Substitutions in a minibinder against a DUF222 protein

The target is a DUF222 domain-containing protein from Coriobacteriales, and the sequence used here may be a single domain of it. Its binding site is mostly helical, with an arginine-rich stretch, a run of small alanine and threonine residues, a hydrophobic patch and a neighbouring loop.

Target sequence: MSSEKKAPEAAATTTEAKCEGLVGTSSPMIDERAARRMREARAWTATNADAWAWSLSRGRACAAEGRKFGMQELSEYIRRHDFTDAHGRRTTIDNSIVPALARLLVAEAPECRPYIEMRTKAYDDLRPDVAGV

The starting binder, 81 residues long: MSEKEKLSKILKSLIASFDELIQLNWGFSDARFKLAKLVKESGSKELEEILEELTKFVKSFAKTIVALFKIINKIEEIRDA

The predicted pose of the binder on its target:
Amino acid sequence: MSSEKKAPEAAATTTEAKCEGLVGTSSPMIDERAARRMREARAWTATNADAWAWSLSRGRACAAEGRKFGMQELSEYIRRHDFTDAHGRRTTIDNSIVPALARLLVAEAPECRPYIEMRTKAYDDLRPDVAGV
Amino acid sequence: MSEKEKLSKILKSLIASFDELIQLNWGFSDARFKLAKLVKESGSKELEEILEELTKFVKSFAKTIVALFKIINKIEEIRDA
């Protein structure tokens, strides 16, 4: 019982903290791709303001209760709910910007950092460090 | 200064403005989200009419942000071509 509580924050928070290397000045192409993903995610929050506001509220509620909050679960909730974008269409989320959205969520609500889970076991086979070549 | 460097300075200014607009939009959207909750809880027709006005404002503001986003992307493509 007690031993399984010991590791959850290490995996989630380490990903955000270690991403500083993804914006390293010695790799302009990787820096530019990360910056474009962040900018695309910011544009998404403007276009999908209702879904984003809900996401922030959900993340803050989970953090206040000490509960984990998965970014994949967030994406699935948004897709299932009838959020609409600024053009009146159903809100969608491209999986390619989900890591950037997690960074934006933490930037706006730092208390969420220990509770954000980025991916499932299956997604681990597509590790960001391999895709970031 | 090269054209690439001049474009980078223009991009820096536009991106900084874009980031500020995003922060404002998060504030507007948060206010709208809370107002929508209050309308649902109260059933107030007066607040519902205000919510409709705020909704139109937020949608218009989002379209402005997206237009700037597209401009930034086009300039970036030219710089990096």

All structures and binding changes described here come from computer prediction, and none has been measured in a laboratory.

The binder meets the target with two helices. On the first, I15, F18, D19 and I22 gather around target R39, R42 and A43, W26 lies against the hydrophobic patch, and R32 pairs with target D50. The second runs from target H87 toward target E32 and R36. Each trial makes one substitution in the parent, meaning the best design so far, and is judged against it.

Trial 1 makes D80E at the end of the second helix, and predicted binding moves in neither direction. The longer side chain gives up a salt bridge with target R36 and stays near the like charge of target E32, while binder I72 loses its contact with target R39. These losses seem to cost little, but nothing is gained, so the parent keeps D80.

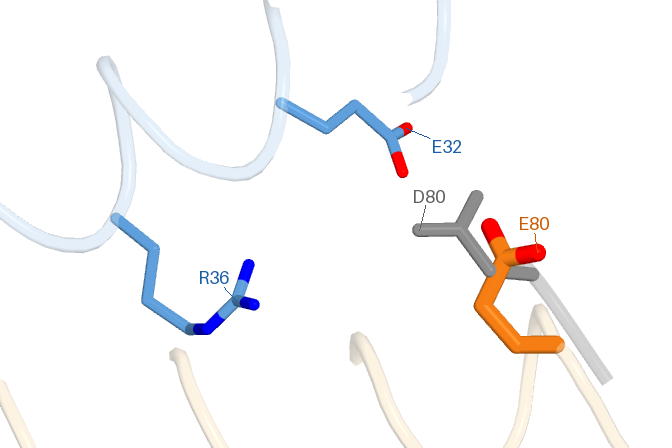
D80E with target E32 and R36, showing the old side chain in gray, the new one in orange and target residues in blue. Dashes in these pictures mark polar contacts in a single prediction; the discussion ignores those that don't recur across predictions.

In trial 2, predicted affinity following S29G turns out higher. This first-helix serine only grazes target A49, and glycine only grazes target A53, so the contacts do not explain the gain. Removing the side chain may let the helix settle more comfortably against these alanines. The S29G design becomes the parent.

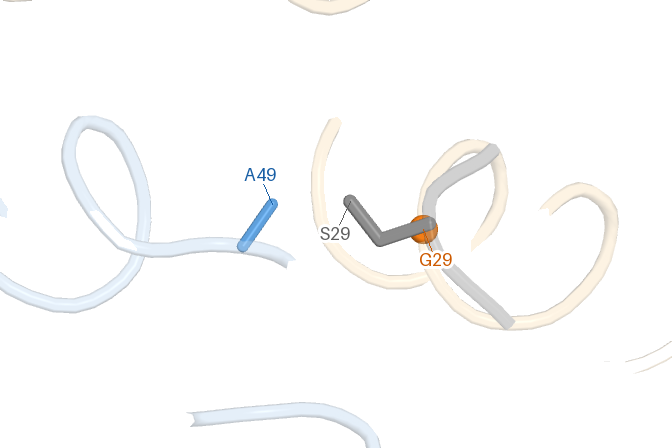
S29G beside target A49.

Trial 3, F69S, leaves a much weaker binder in the prediction. From the second helix, the phenylalanine ring rests on target R39, E40 and A43, whereas serine scarcely reaches R39 and A43. Binder F18 also loses target R42 and A43, and binder D19 loses its salt bridge with R42. New contacts from binder A62, K63 and I65 do not compensate, which suggests that the ring helps seat both helices.

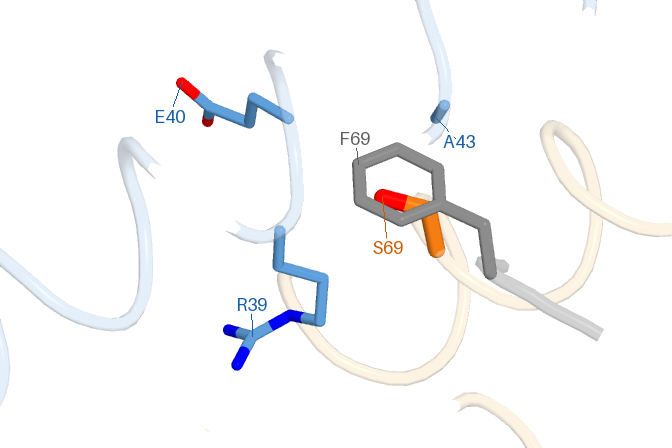
F69S with target R39, E40 and A43.

The computed verdict on E5Q, trial 4, is essentially unchanged binding. Neither glutamate nor glutamine makes a lasting target contact from this early part of the first helix, so the charge has little to act on. E5 stays.

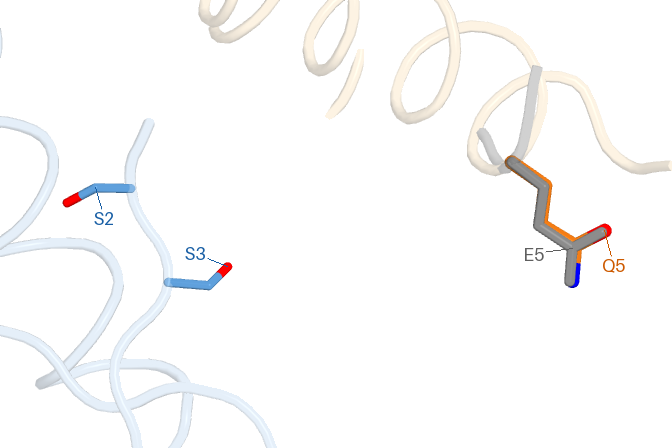
E5Q with target S2 and S3.

Owing to E76Q in trial 5, the modelled complex weakens. The second-helix glutamate forms salt bridges with target R36 and R39, despite lying near target E32. Glutamine still leans on R36 and hydrogen bonds to E32 and R39, but binder I72 slips off R39. Neutral hydrogen bonds appear to be a poor exchange for a negative charge shared between two arginines.

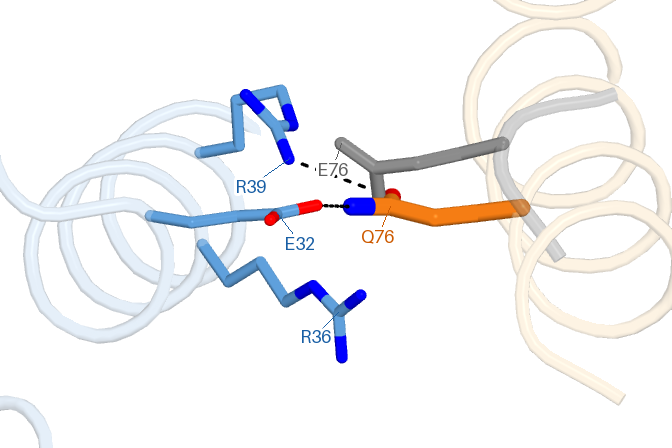
E76Q with target E32, R36 and R39.

Trial 6 makes A62G, and predicted binding moves upward. The second-helix alanine brushes target A46, T47 and A86, while glycine brushes only A46. Binder K59 and K63 now rest against target A86, although binder N25 loses its contact with A46. Dropping the methyl group plausibly lets this part of the helix approach the target loop. A62G joins S29G in the parent.

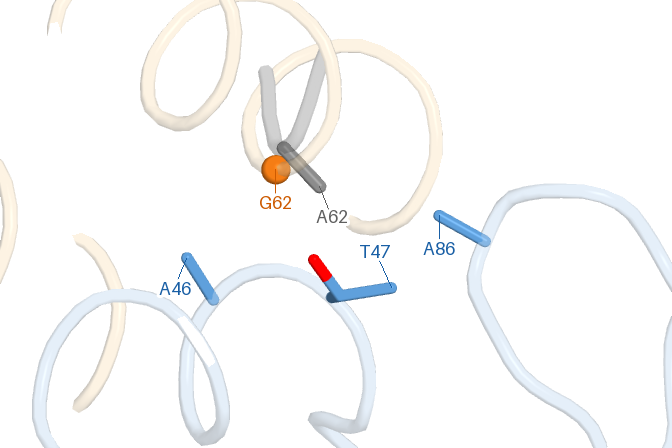
A62G with target A46, T47 and A86.

In trial 7, computed affinity after I72D comes out lower. Isoleucine on the second helix lies against target R39, whose long side chain offers a hydrocarbon surface as well as a charge. Aspartate holds no steady contact with the target. It may be too short to reach the charged tip, so packing is lost with nothing in return.

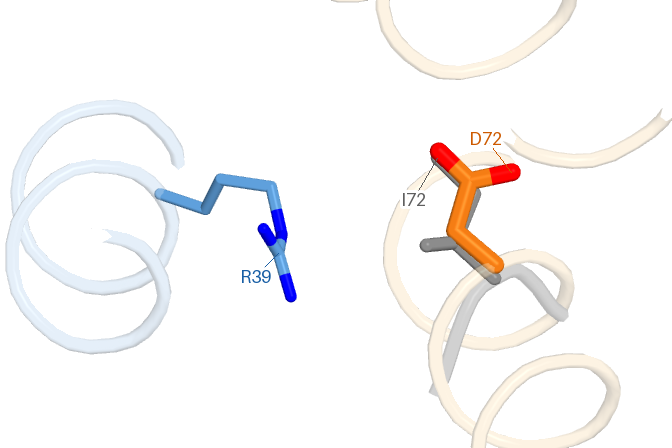
I72D beside target R39.

Trial 8, F33K, is predicted to leave a far weaker binder. The first-helix phenylalanine covers target A53 and S57. Lysine keeps both, adds target W54 and hydrogen bonds to S57, so the contacts alone do not account for the drop. One possible cause is the cost of partly burying a positive charge without an acidic partner.

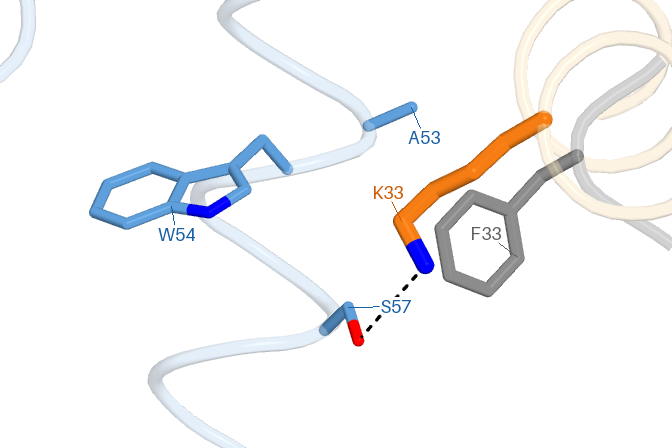
F33K with target A53, W54 and S57.

For V66E, trial 9, the verdict is improved binding in the model. Valine on the second helix touches target T47. Glutamate preserves that contact and extends to target H87 in the loop, lying against it and forming a hydrogen bond. Its length and polar tip seem well matched to the histidine. The parent now carries S29G, A62G and V66E.

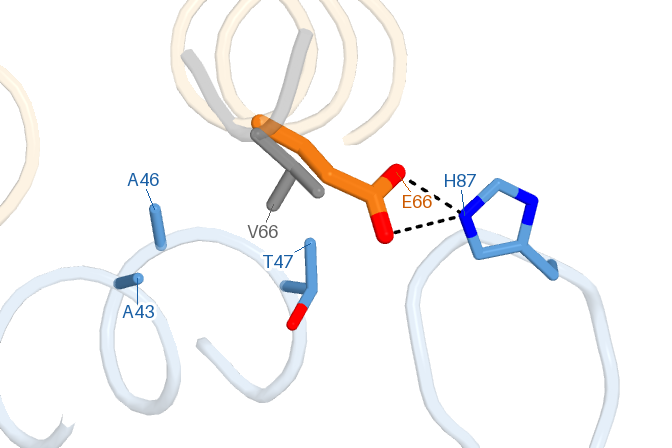
V66E with target A43, A46, T47 and H87.

With Q23K in trial 10, the complex is expected to hold about as well as before. The first-helix glutamine hydrogen bonds to target E108, whereas lysine finds no stable partner despite its complementary charge. Binder E76 also loses its packing against target R36. The hydrogen bond appears dispensable, but with no gain the parent keeps Q23.

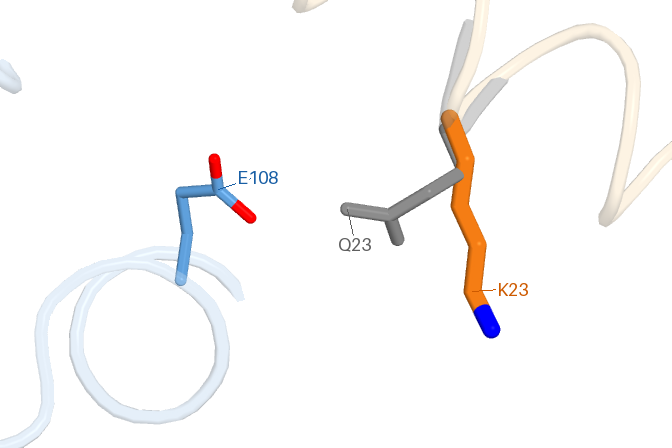
Q23K beside target E108.

Trial 11 makes I72E, and predicted binding stays about level. Glutamate replaces the isoleucine's packing against target R39 with a salt bridge to the same residue. Being one methylene longer than aspartate, it apparently reaches a charge that aspartate cannot. Either way of engaging R39 seems to serve, and I72 is retained.

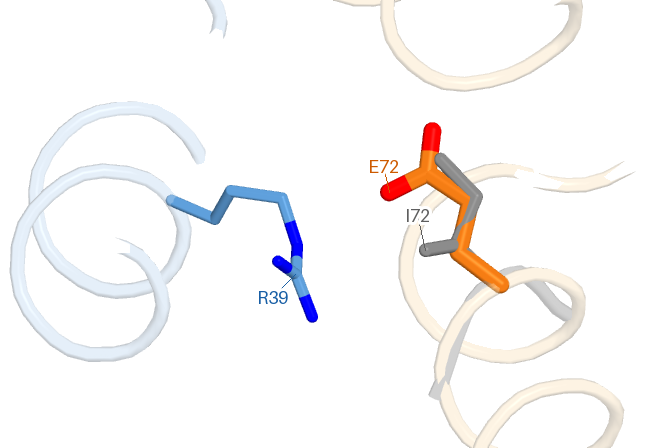
I72E beside target R39, with the old binder laid onto the new pose.

In trial 12, predicted affinity following R32E turns out far lower. The first-helix arginine forms a salt bridge with target D50. The variant cannot be placed reliably on the target, so its contacts are unknown. A reasonable inference is that glutamate turns an important attraction into repulsion.

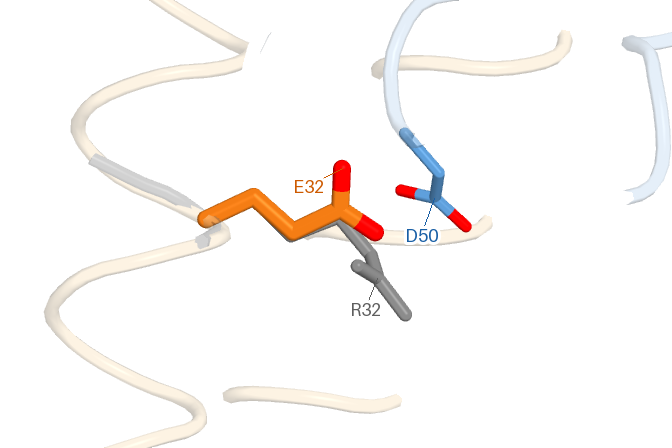
R32E beside target D50, with the variant laid onto the earlier design's pose.

Trial 13, Q23D, yields a binder computed to be weaker. The hydrogen bond to target E108 disappears, and aspartate makes only glancing contact with target K6 and R42. Lysine loses the same bond without penalty, so that loss is unlikely to be the whole cause. A negative charge near E108, or aspartate's poor fit in helices, may be responsible.

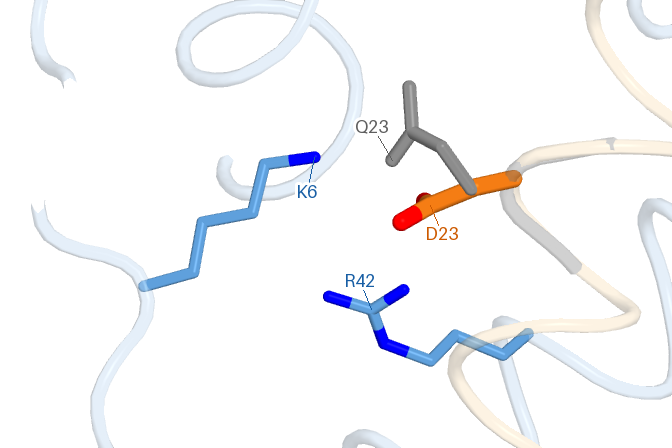
Q23D with target K6 and R42, with the old binder laid onto the new pose.

The predicted verdict on W26Y, trial 14, is reduced binding. Tryptophan on the first helix nestles among target T45, W52, L104 and E108 and hydrogen bonds to T45. Tyrosine merely skims target R42, L104 and E108. Elsewhere, binder K59 gains a salt bridge with target D50, and binder E76 stops packing against target R36. The single ring probably cannot fill the patch as the larger indole does.

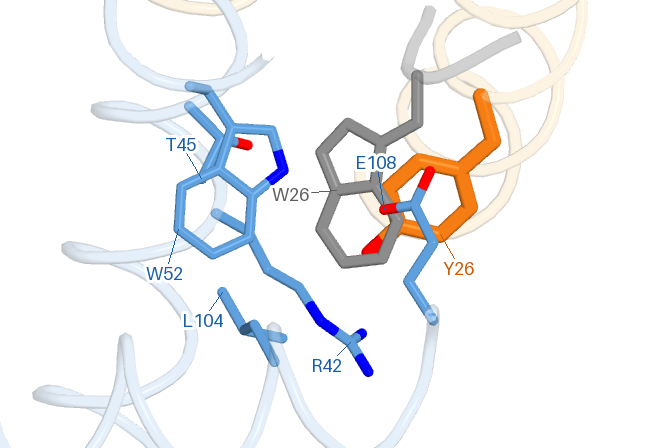
W26Y with target R42, T45, W52, L104 and E108.

Owing to G62L in trial 15, the computed complex weakens. Leucine makes firm contact with target A46, where glycine only brushes A46 and T47. However, binder K63 loses target A86 and H87, and binder E66 loses T47. Together with the alanine result, this suggests that bulk at position 62 holds its neighbours away from the target.

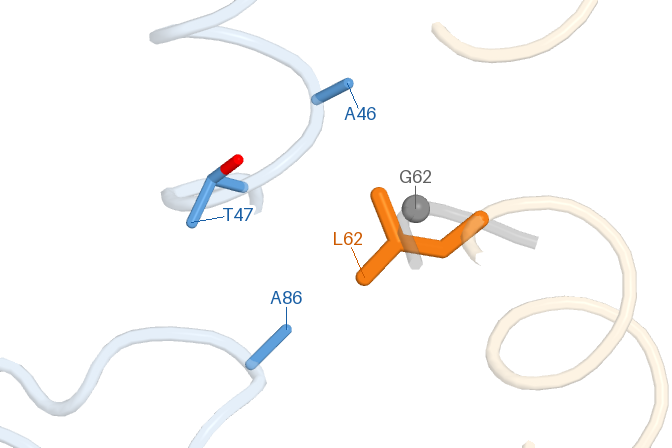
G62L with target A46, T47 and A86.

Trial 16 makes I22H, and predicted binding moves downward. Both side chains lie against target R42, and the difference appears one turn along the first helix. There, binder W26 loses its hydrogen bond to target T45 and its packing against T45 and W52, bonding to target E108 instead. Histidine seems to disturb the seating of the tryptophan.

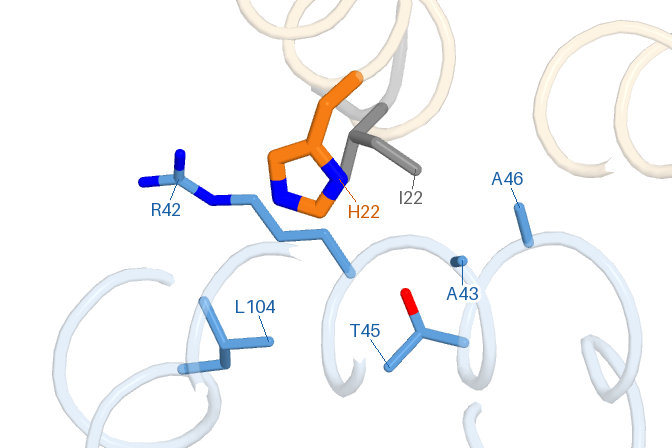
I22H with target R42, A43, T45, A46 and L104.

In trial 17, modelled affinity after F33N is about the same. In this parent the phenylalanine covers target A53, W54 and S57, while asparagine hardly reaches A53. The ring therefore looks dispensable, which points to lysine itself as the trouble in F33K. The parent keeps F33.

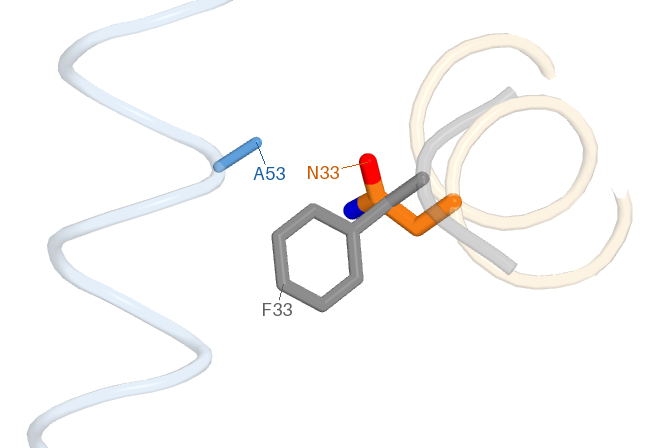
F33N beside target A53, with the old binder laid onto the new pose.

Trial 18, R79Q, leaves a binder predicted to be about equally good. Near the end of the second helix, arginine forms a salt bridge with target E32 but also sits close to the positive target R36. Glutamine engages neither, so the lost attraction and the relieved repulsion may cancel. R79 stays.

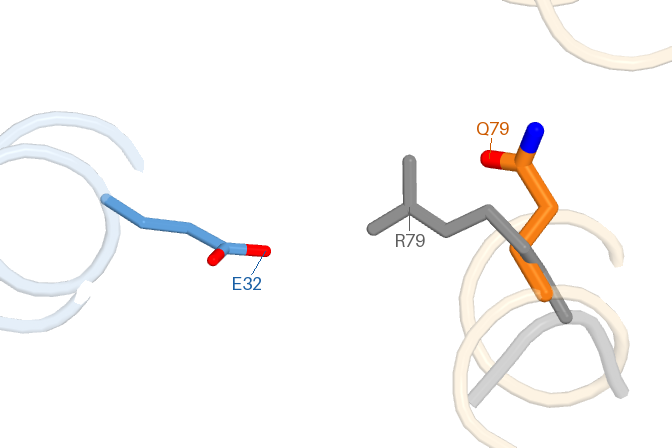
R79Q beside target E32.

The best design overall is the parent from trial 9, carrying S29G, A62G and V66E. It is predicted to bind far better than the starting design, and its interface is modelled with confidence.

Final sequence: MSEKEKLSKILKSLIASFDELIQLNWGFGDARFKLAKLVKESGSKELEEILEELTKFVKSFGKTIEALFKIINKIEEIRDA

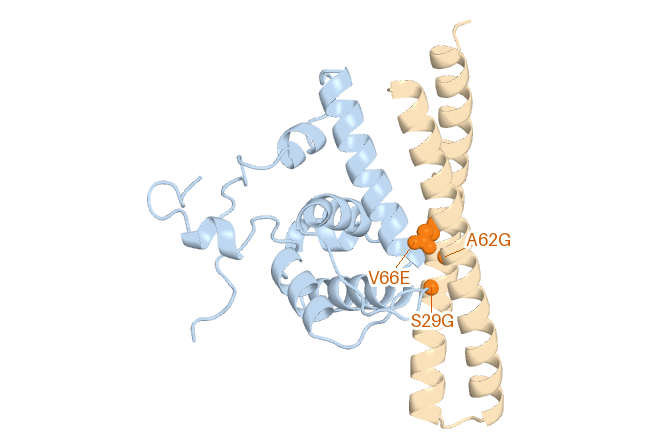
The final complex, with the target in pale blue, the binder in pale orange and the side chains that differ from the start as orange spheres.

The predictions favor a binder anchored by two large aromatic side chains: W26 against target T45, W52, L104 and E108, and F69 against target R39, E40 and A43. Isoleucine at binder position 22 appears to support the tryptophan. They also favor matched charges, with binder R32 facing target D50 and binder E76 between target R36 and R39. Binder position 72 needs to reach R39, as either isoleucine or glutamate does. Binder I15, F18, D19 and I65 also sit in the interface, though no trial substitutes them.

Where the binder crosses the target's small alanine and threonine residues, the predictions prefer glycine at positions 29 and 62, with glutamate at 66 reaching target H87. They are indifferent to the binder substitutions tried at 5, 79 and 80. They disfavor smaller replacements for the aromatic anchors, bulk at 62, histidine at 22, lysine at 33, aspartate at 23 or 72, a reversed charge at 32 and the loss of charge at 76.